Prephenate dehydratase is an enzyme of phenylalanine biosynthesis, and the target here came from a Bacteroidota version of it, possibly as a single domain. The site consisted mostly of strands, bordered by helix and loops, and mixed many acidic side chains with a few hydrophobic and basic ones. A 72-residue minibinder lay against it through its first and third helices.

Every structure and outcome below was predicted by computation, and none was checked by experiment.

Target sequence: MKNKKKVYTLGPKGSFHHLACVEYLGGQQEIEFCESFAGVFEAVRAGHLGWIALYNSLAGVVENHETEIEKNFTLLDEMDYEVKLCICAAPKTKLKELTKLYSHEKAFGESKRFTSEKLPKVEFIKCPSTSHAAQKVAQEKEENSAAICHAETAKFYGLEILANIPNKRKNETSFGLFAG

Starting binder sequence: NEELEEELKDLYKELKALIRSPDAKTPEGKEKIFETARRMRKLMAKYKEDGGNASFFDYMDNRFNRLMRRYR

Predicted structure:
Amino acid sequence: MKNKKKVYTLGPKGSFHHLACVEYLGGQQEIEFCESFAGVFEAVRAGHLGWIALYNSLAGVVENHETEIEKNFTLLDEMDYEVKLCICAAPKTKLKELTKLYSHEKAFGESKRFTSEKLPKVEFIKCPSTSHAAQKVAQEKEENSAAICHAETAKFYGLEILANIPNKRKNETSFGLFAG
Amino acid sequence: NEELEEELKDLYKELKALIRSPDAKTPEGKEKIFETARRMRKLMAKYKEDGGNASFFDYMDNRFNRLMRRYR
């Protein structure tokens, strides 16, 4: 009996790789998480499918992913996914009372104009990903703490959106589905 | 030029939808696909001429060519 292929992508649950993959698949296939992009490529060499970021409209080309896939794999499909960052927190948290803001370094950079204007005294605390930041805020329930993450990540972790972070440019990531 | 980038993304999505349609190989489908592809090529040329981002251009060119190759 042939094993059903799984789709491997960068974790954790609620990561924007995960959320884009869910939207693409519509719930039709199992999603497995890797701790690294190298893990995704190894899973595809083992006969599974991969889901990985190729390009971002603000940051540009994502590593060598597109080149590596074109060279050593088969790109099956692509999907653009809009990244909408928000500030999110446990219920009843107030934006003006925030003392700590958790997120990935890139999300801080992308939101710097908004945060410097609206939250000039907040302590920024780096996390491995925006999803880790959202998970931390949801689980620890630290007073006056928030995360910067994708709005769907906030929803996934049951957090309330305190503010949407405006972008002057649309922030989109192009993801690819690929096979060996 | 963010407006041109958005238009290029929209054209790519439109072209992809046309190619995946059941009508893609009918005479009418082929004409619409070629018209949309021509519009996309012209807009990409304009984007580059207007000093557009080289990384974005190369990425869009790659995905456009992949789509047209698969359609053939």

Each mutant was built on the best design up to that point, called the baseline, and compared with it. All changes were made to the binder.

## Mutant 1: histidine at 59

The first change put histidine in place of Tyr59. On the third helix, the tyrosine rested against target Leu54, Tyr55, Glu66 and Ser174 and hydrogen-bonded to Glu78. When modeled, the change appeared to leave binding about the same, so the starting design remained the baseline.

Histidine touched target Tyr55 and hydrogen-bonded to Ser174. The new bond may have offset what the smaller ring gave up.

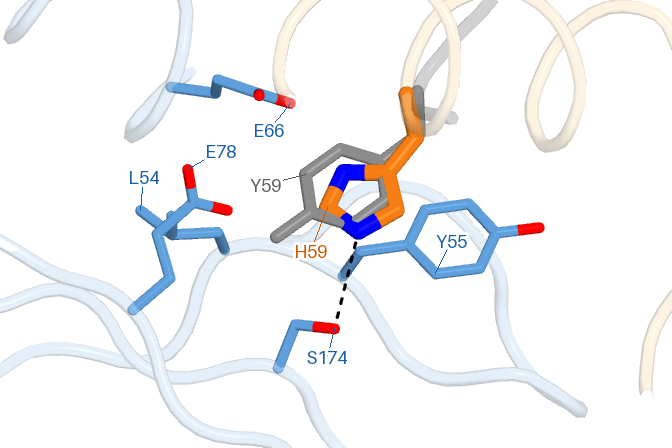
Histidine (orange) in place of Tyr59 (gray), with target Leu54, Tyr55, Glu66, Glu78 and Ser174 (blue). Each close-up shows one of several predicted models, with close polar atoms joined by dashes; the text goes by what most predictions agree on, which may be fewer bonds.

## Mutant 2: phenylalanine at 59

Phenylalanine in place of Tyr59 kept the ring and removed the hydroxyl that bonded to target Glu78. In predicted binding against the baseline, the advantage went to the mutant, and Phe59 was carried forward.

The ring still lay against target Tyr55, Glu66 and Ser174. This spot seemed to value a nonpolar ring over a hydrogen bond, perhaps because pulling a hydroxyl out of water has a cost.

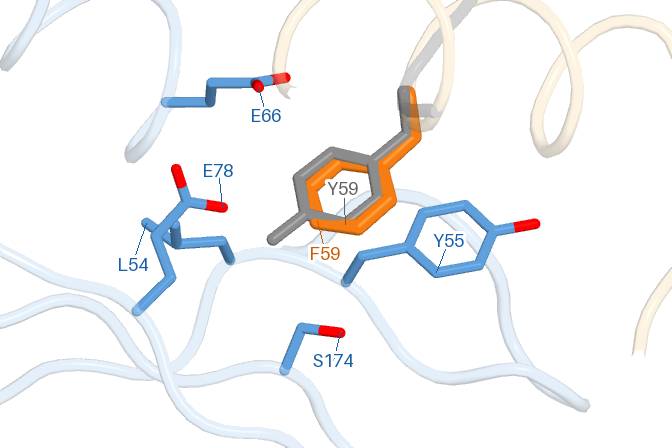
Phenylalanine in place of Tyr59, with target Tyr55, Glu66, Glu78 and Ser174.

## Mutant 3: positions 2, 66 and 70

This mutant had asparagine in place of Glu2, lysine in place of Arg66 and glutamine in place of Arg70. On the first helix, Glu2 formed a salt bridge with target Arg169. On the third, Arg66 bridged target Glu66, Glu70 and Glu78, while Arg70 hydrogen-bonded to the backbone of target Leu75. Predicted affinity declined sharply, and the changes were dropped.

The binder could no longer be placed reliably. Lysine may span several carboxylates less well than arginine, but any of the changes could have been responsible.

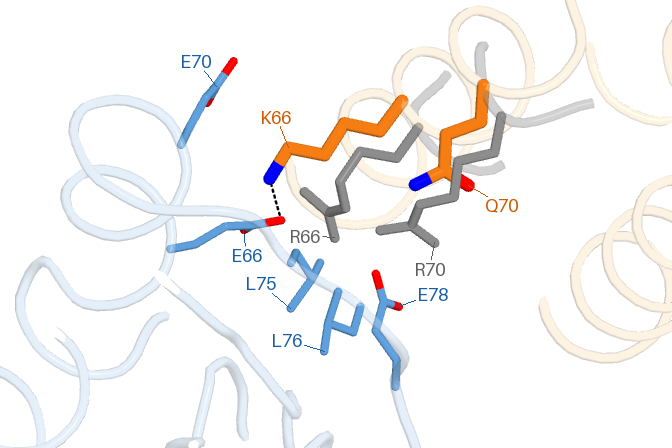
Lysine in place of Arg66 and glutamine in place of Arg70, with target Glu66, Glu70, Leu75, Leu76 and Glu78.

## Mutant 4: arginine at 16

Next came arginine in place of Lys16, a first-helix residue that paired with target Asp77 and hydrogen-bonded to the backbone of Glu78. The binder with Arg16 was a weaker predicted hit than the baseline and was set aside.

Arginine made the same contacts, and binder Asn62 gained a hydrogen bond to target Glu66. The contacts did not explain the decline.

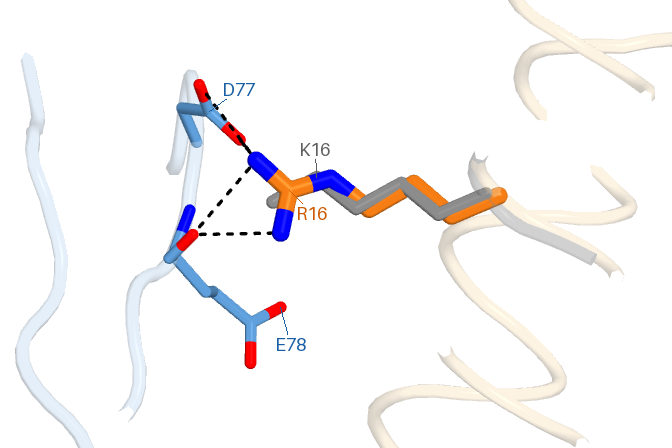
Arginine in place of Lys16, with target Asp77 and Glu78.

## Mutant 5: methionine at 62

Methionine went in place of Asn62, which only grazed target Glu66 from the third helix. In the model this appeared to impair binding, so Asn62 stayed.

Methionine settled against target Glu66, and binder Tyr12 gained a hydrogen bond to target Glu78. However, binder Phe56 lost its backbone hydrogen bond to target Tyr55, so the longer side chain may have nudged the helix out of position.

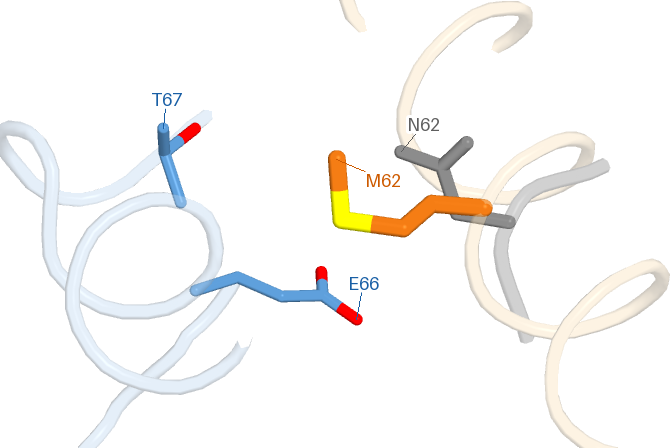
Methionine in place of Asn62, with target Glu66 and Thr67.

## Mutant 6: glutamate at 55

Here the change was glutamate in place of Ser55, a third-helix residue in faint contact with target Tyr55, Gly60 and Val61. Against the baseline, predicted binding was a tie, and the baseline stood.

Glutamate leaned on target Val61. Binder Lys13 gained contact with target Asp80 and a salt bridge to Glu172, but also approached the target's positive Lys170. Attraction and repulsion may have roughly canceled.

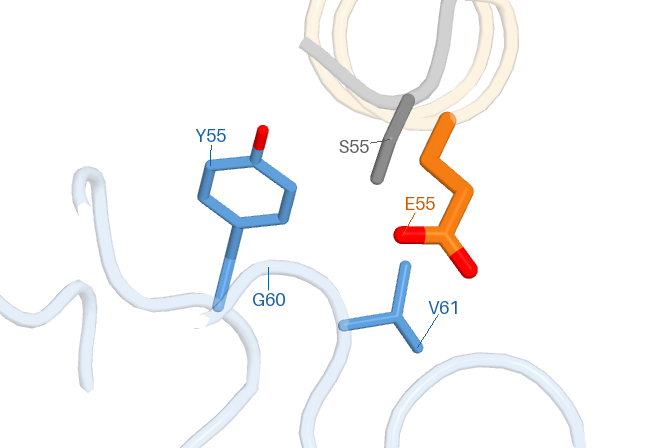
Glutamate in place of Ser55, with target Tyr55, Gly60 and Val61.

## Mutant 7: glutamate at 59

Glutamate in place of Phe59 put a charge where the ring had met target Tyr55, Glu66 and Ser174. For this mutant, computed affinity fell steeply, and Phe59 was kept.

No dependable bound arrangement emerged. The change probably both removed ring packing and brought a negative charge near target Glu66 and Glu78.

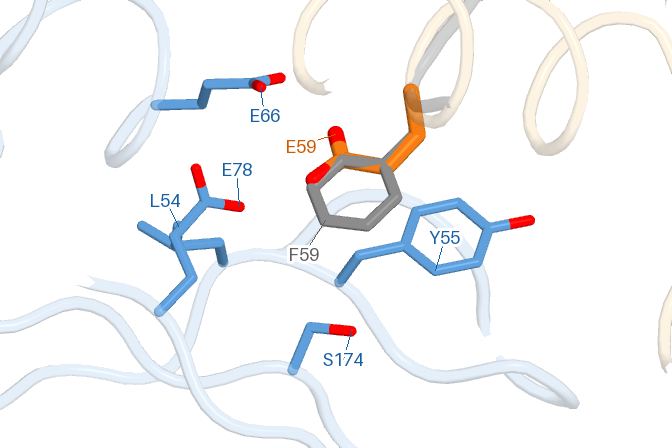
Glutamate in place of Phe59, laid onto the earlier design's pose, with target Tyr55, Glu66, Glu78 and Ser174.

## Mutant 8: arginine at 9

On the first helix, arginine went in place of Lys9, which formed a salt bridge with target Glu172. The binder with Arg9 was a stronger predicted hit and became the baseline.

Arginine kept the bridge, although it sat near the like charge of target Arg169. Binder Lys13 gained contact with target Asp80 and a bridge to Glu172, while binder Phe56 lost its backbone bond to target Tyr55. Better charge pairing around target Glu172 may have outweighed the costs.

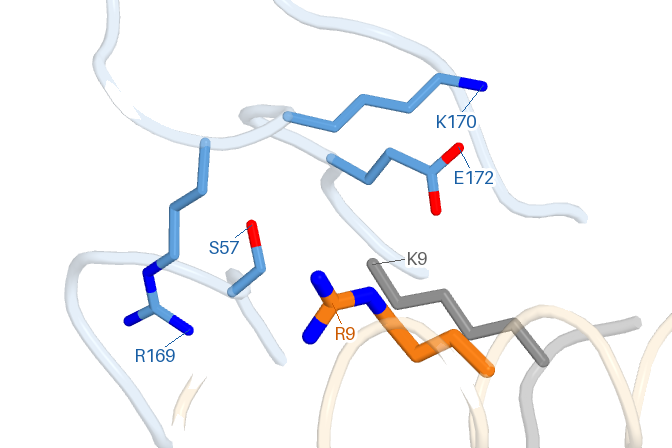
Arginine in place of Lys9, with target Ser57, Arg169, Lys170 and Glu172.

## Mutant 9: serine at 63

This mutant carried serine in place of Arg63, the third-helix residue that bridged target Glu78 and Asp80. As modeled, the change appeared to impair binding severely, and it was discarded.

The prediction gave no trustworthy complex. Short, neutral serine presumably could neither reach those carboxylates nor balance their charge.

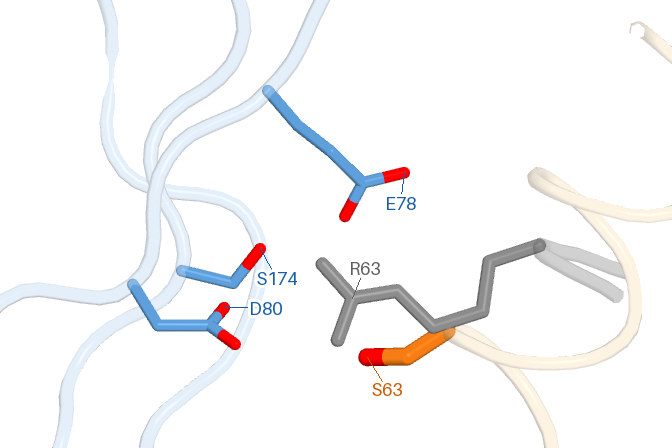
Serine in place of Arg63, with target Glu78, Asp80 and Ser174.

## Mutant 10: positions 6, 16 and 55

Aspartate in place of Glu6 was combined with arginine in place of Lys16 and glutamate in place of Ser55. On the first helix, Glu6 brushed target Arg169 and Lys170, and Lys16 held target Asp77 and the Glu78 backbone. Ser55 skimmed target Tyr55 and Val61. Against the baseline, predicted binding favored the mutant, and all three changes were carried forward.

Asp6 formed a salt bridge with target Arg169, Arg16 kept the lysine's contacts and added target Met79, and Glu55 rested on target Val61. On the earlier baseline, Arg16 alone had ranked worse and Glu55 alone had tied. Asp6 was never tested alone, though, and Arg9 had since arrived, so the credit belonged to the combination.

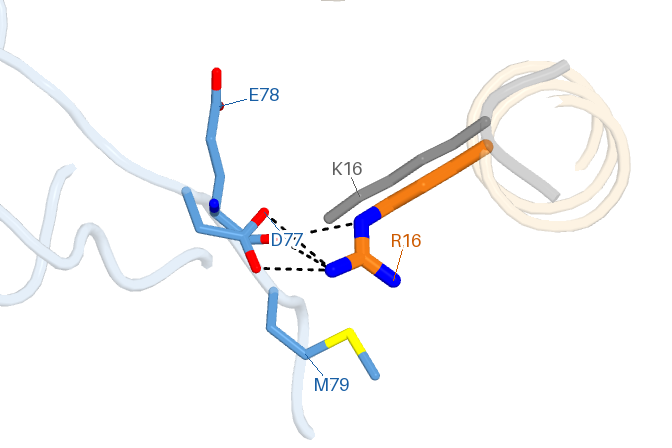
Arginine in place of Lys16, with target Asp77, Glu78 and Met79.

## Mutant 11: arginine at 12

Arginine went in place of Tyr12, a first-helix residue that scarcely reached target Glu78. Predicted affinity dropped a long way, so the tyrosine stayed.

The binder's position became uncertain, which so slight a contact did not explain. Tyr12 may have supported the binder's fold, or another arginine may have crowded its positive neighbors.

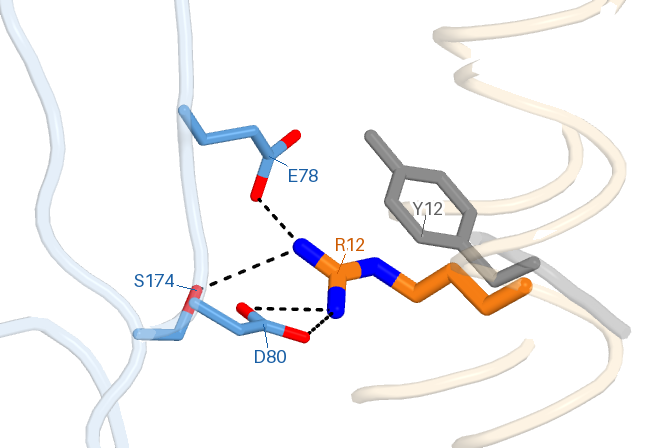
Arginine in place of Tyr12, with target Glu78, Asp80 and Ser174.

## Mutant 12: glutamine at 66

Glutamine in place of Arg66 altered the residue that bridged target Glu66, Glu70 and Glu78 and lay against Leu75. The binder with Gln66 was a far weaker predicted hit than the baseline and was not kept.

It had no reliable placement on the target. Glutamine can form hydrogen bonds but carries no charge, which suggested that this acidic cluster needed a long, positive partner.

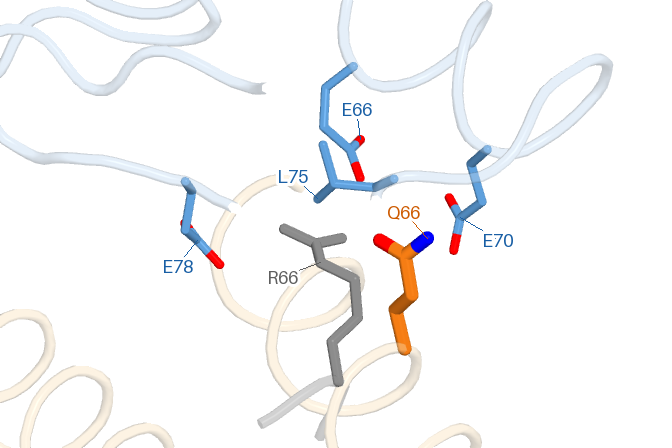
Glutamine in place of Arg66, with target Glu66, Glu70, Leu75 and Glu78.

## Mutant 13: histidine at 59 again

This time histidine went in place of Phe59, whose ring contacted target Tyr55, Glu66 and Ser174. The modeled change appeared to weaken binding, and Phe59 remained.

Histidine touched target Tyr55 and hydrogen-bonded to Glu66, but packed less widely. Its earlier tie had been with tyrosine, so both results fitted a preference for a nonpolar ring.

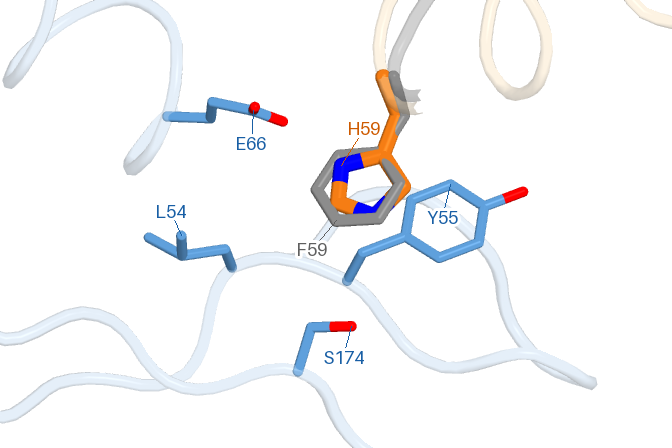
Histidine in place of Phe59, with target Leu54, Tyr55, Glu66 and Ser174.

## Mutant 14: positions 55, 62 and 70

The third helix received leucine in place of Glu55, histidine in place of Asn62 and alanine in place of Arg70. The old residues had, respectively, rested on target Val61, grazed target Glu66 and Glu70, and bonded to the backbone of target Leu75. In predicted binding, the advantage went to the baseline by a wide margin, and the changes were dropped.

No convincing complex was found, and the effects could not be separated. Mutant 3 had also lost Arg70, but neither mutant isolated that loss.

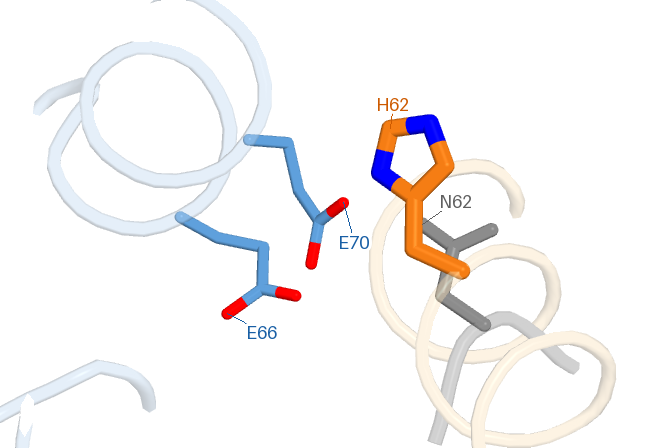
Histidine in place of Asn62, with target Glu66 and Glu70.

## Mutant 15: methionine at 55

Methionine went in place of Glu55, which lay against target Val61. For this mutant, computed affinity declined greatly, and Glu55 was retained.

Methionine still met target Val61, and binder Arg9 gained contact with target Ser57, so the contacts left the loss unexplained. Since serine and glutamate had tied, this position may prefer a polar side chain despite its hydrophobic neighbor.

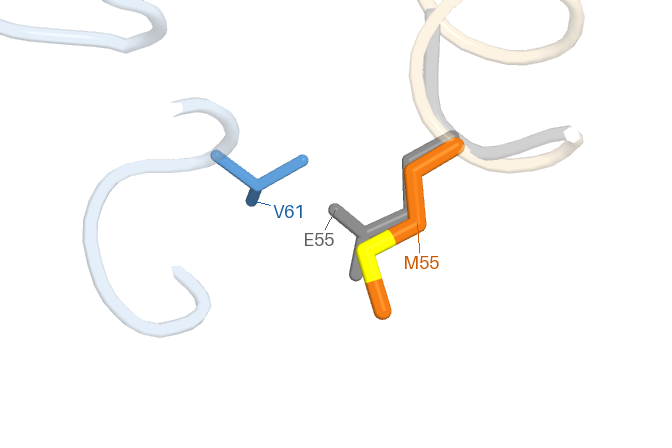
Methionine in place of Glu55, with target Val61.

## Mutant 16: asparagine at 20

Asparagine went in place of Arg20, a first-helix residue salt-bridged to target Asp77. The binder with Asn20 was predicted to be a comparable hit, and the baseline kept its arginine.

Asparagine made no lasting contact with the target. The bridge seemed dispensable, perhaps because binder Arg16 also paired with target Asp77.

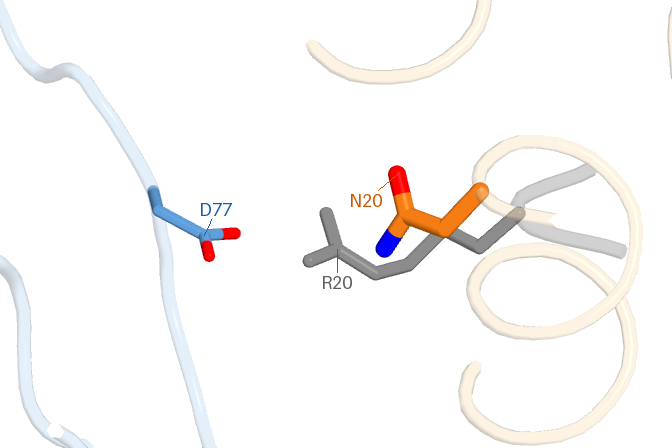
Asparagine in place of Arg20, with target Asp77.

## Mutant 17: glutamine at 63

Glutamine in place of Arg63 put a neutral amide where arginine had bridged target Glu78 and Asp80. In the model, binding appeared to suffer badly, and Arg63 stayed.

Glutamine managed only a hydrogen bond to target Glu78. Binder Lys13 lost contact with target Asp80, and binder Arg16 traded its hold on target Asp77 and the Glu78 backbone for a salt bridge to Glu78. New contacts from binder Arg9 to target Tyr55 and from binder Tyr12 to target Glu78 did not compensate. Together with the serine result, this pointed to a need for positive charge and reach at 63.

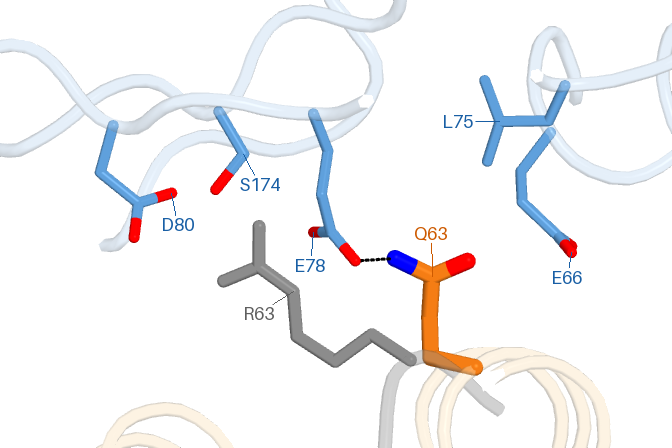
Glutamine in place of Arg63, with target Glu66, Glu78, Asp80 and Ser174.

## The overall picture

The best design was mutant 10, whose predicted binding was far better than that of the starting binder and whose interface was modeled with confidence. It differed from the start by Asp6, Arg9, Arg16, Glu55 and Phe59.

Final binder sequence: NEELEDELRDLYKELRALIRSPDAKTPEGKEKIFETARRMRKLMAKYKEDGGNAEFFDFMDNRFNRLMRRYR

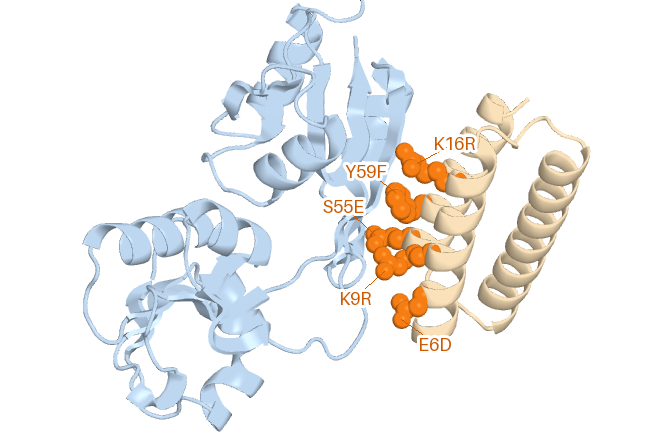
The whole final complex, with the target in pale blue, the binder in pale orange and the side chains that differ from the start as orange spheres.

Above all, the predictions favored a third helix with a nonpolar ring at 59 against target Tyr55, arginine at 63 for target Glu78 and Asp80, and arginine at 66 for target Glu66, Glu70 and Glu78. On the first helix, they favored arginine over lysine at 9, facing target Glu172. Acidic residues at binder positions 2, 5 and 6 complemented target Arg169, though none was tested alone. Asp6, Arg16 and Glu55 were favored only as a set, and Arg20 appeared optional.

The predictions argued against neutral side chains at binder positions 63 and 66, glutamate or histidine in place of Phe59, methionine at 55 or 62, and arginine in place of Tyr12. What they favored for this target was long, positive side chains in its acidic clusters and a phenylalanine packed alongside, with binder positions 55 and 62 left polar.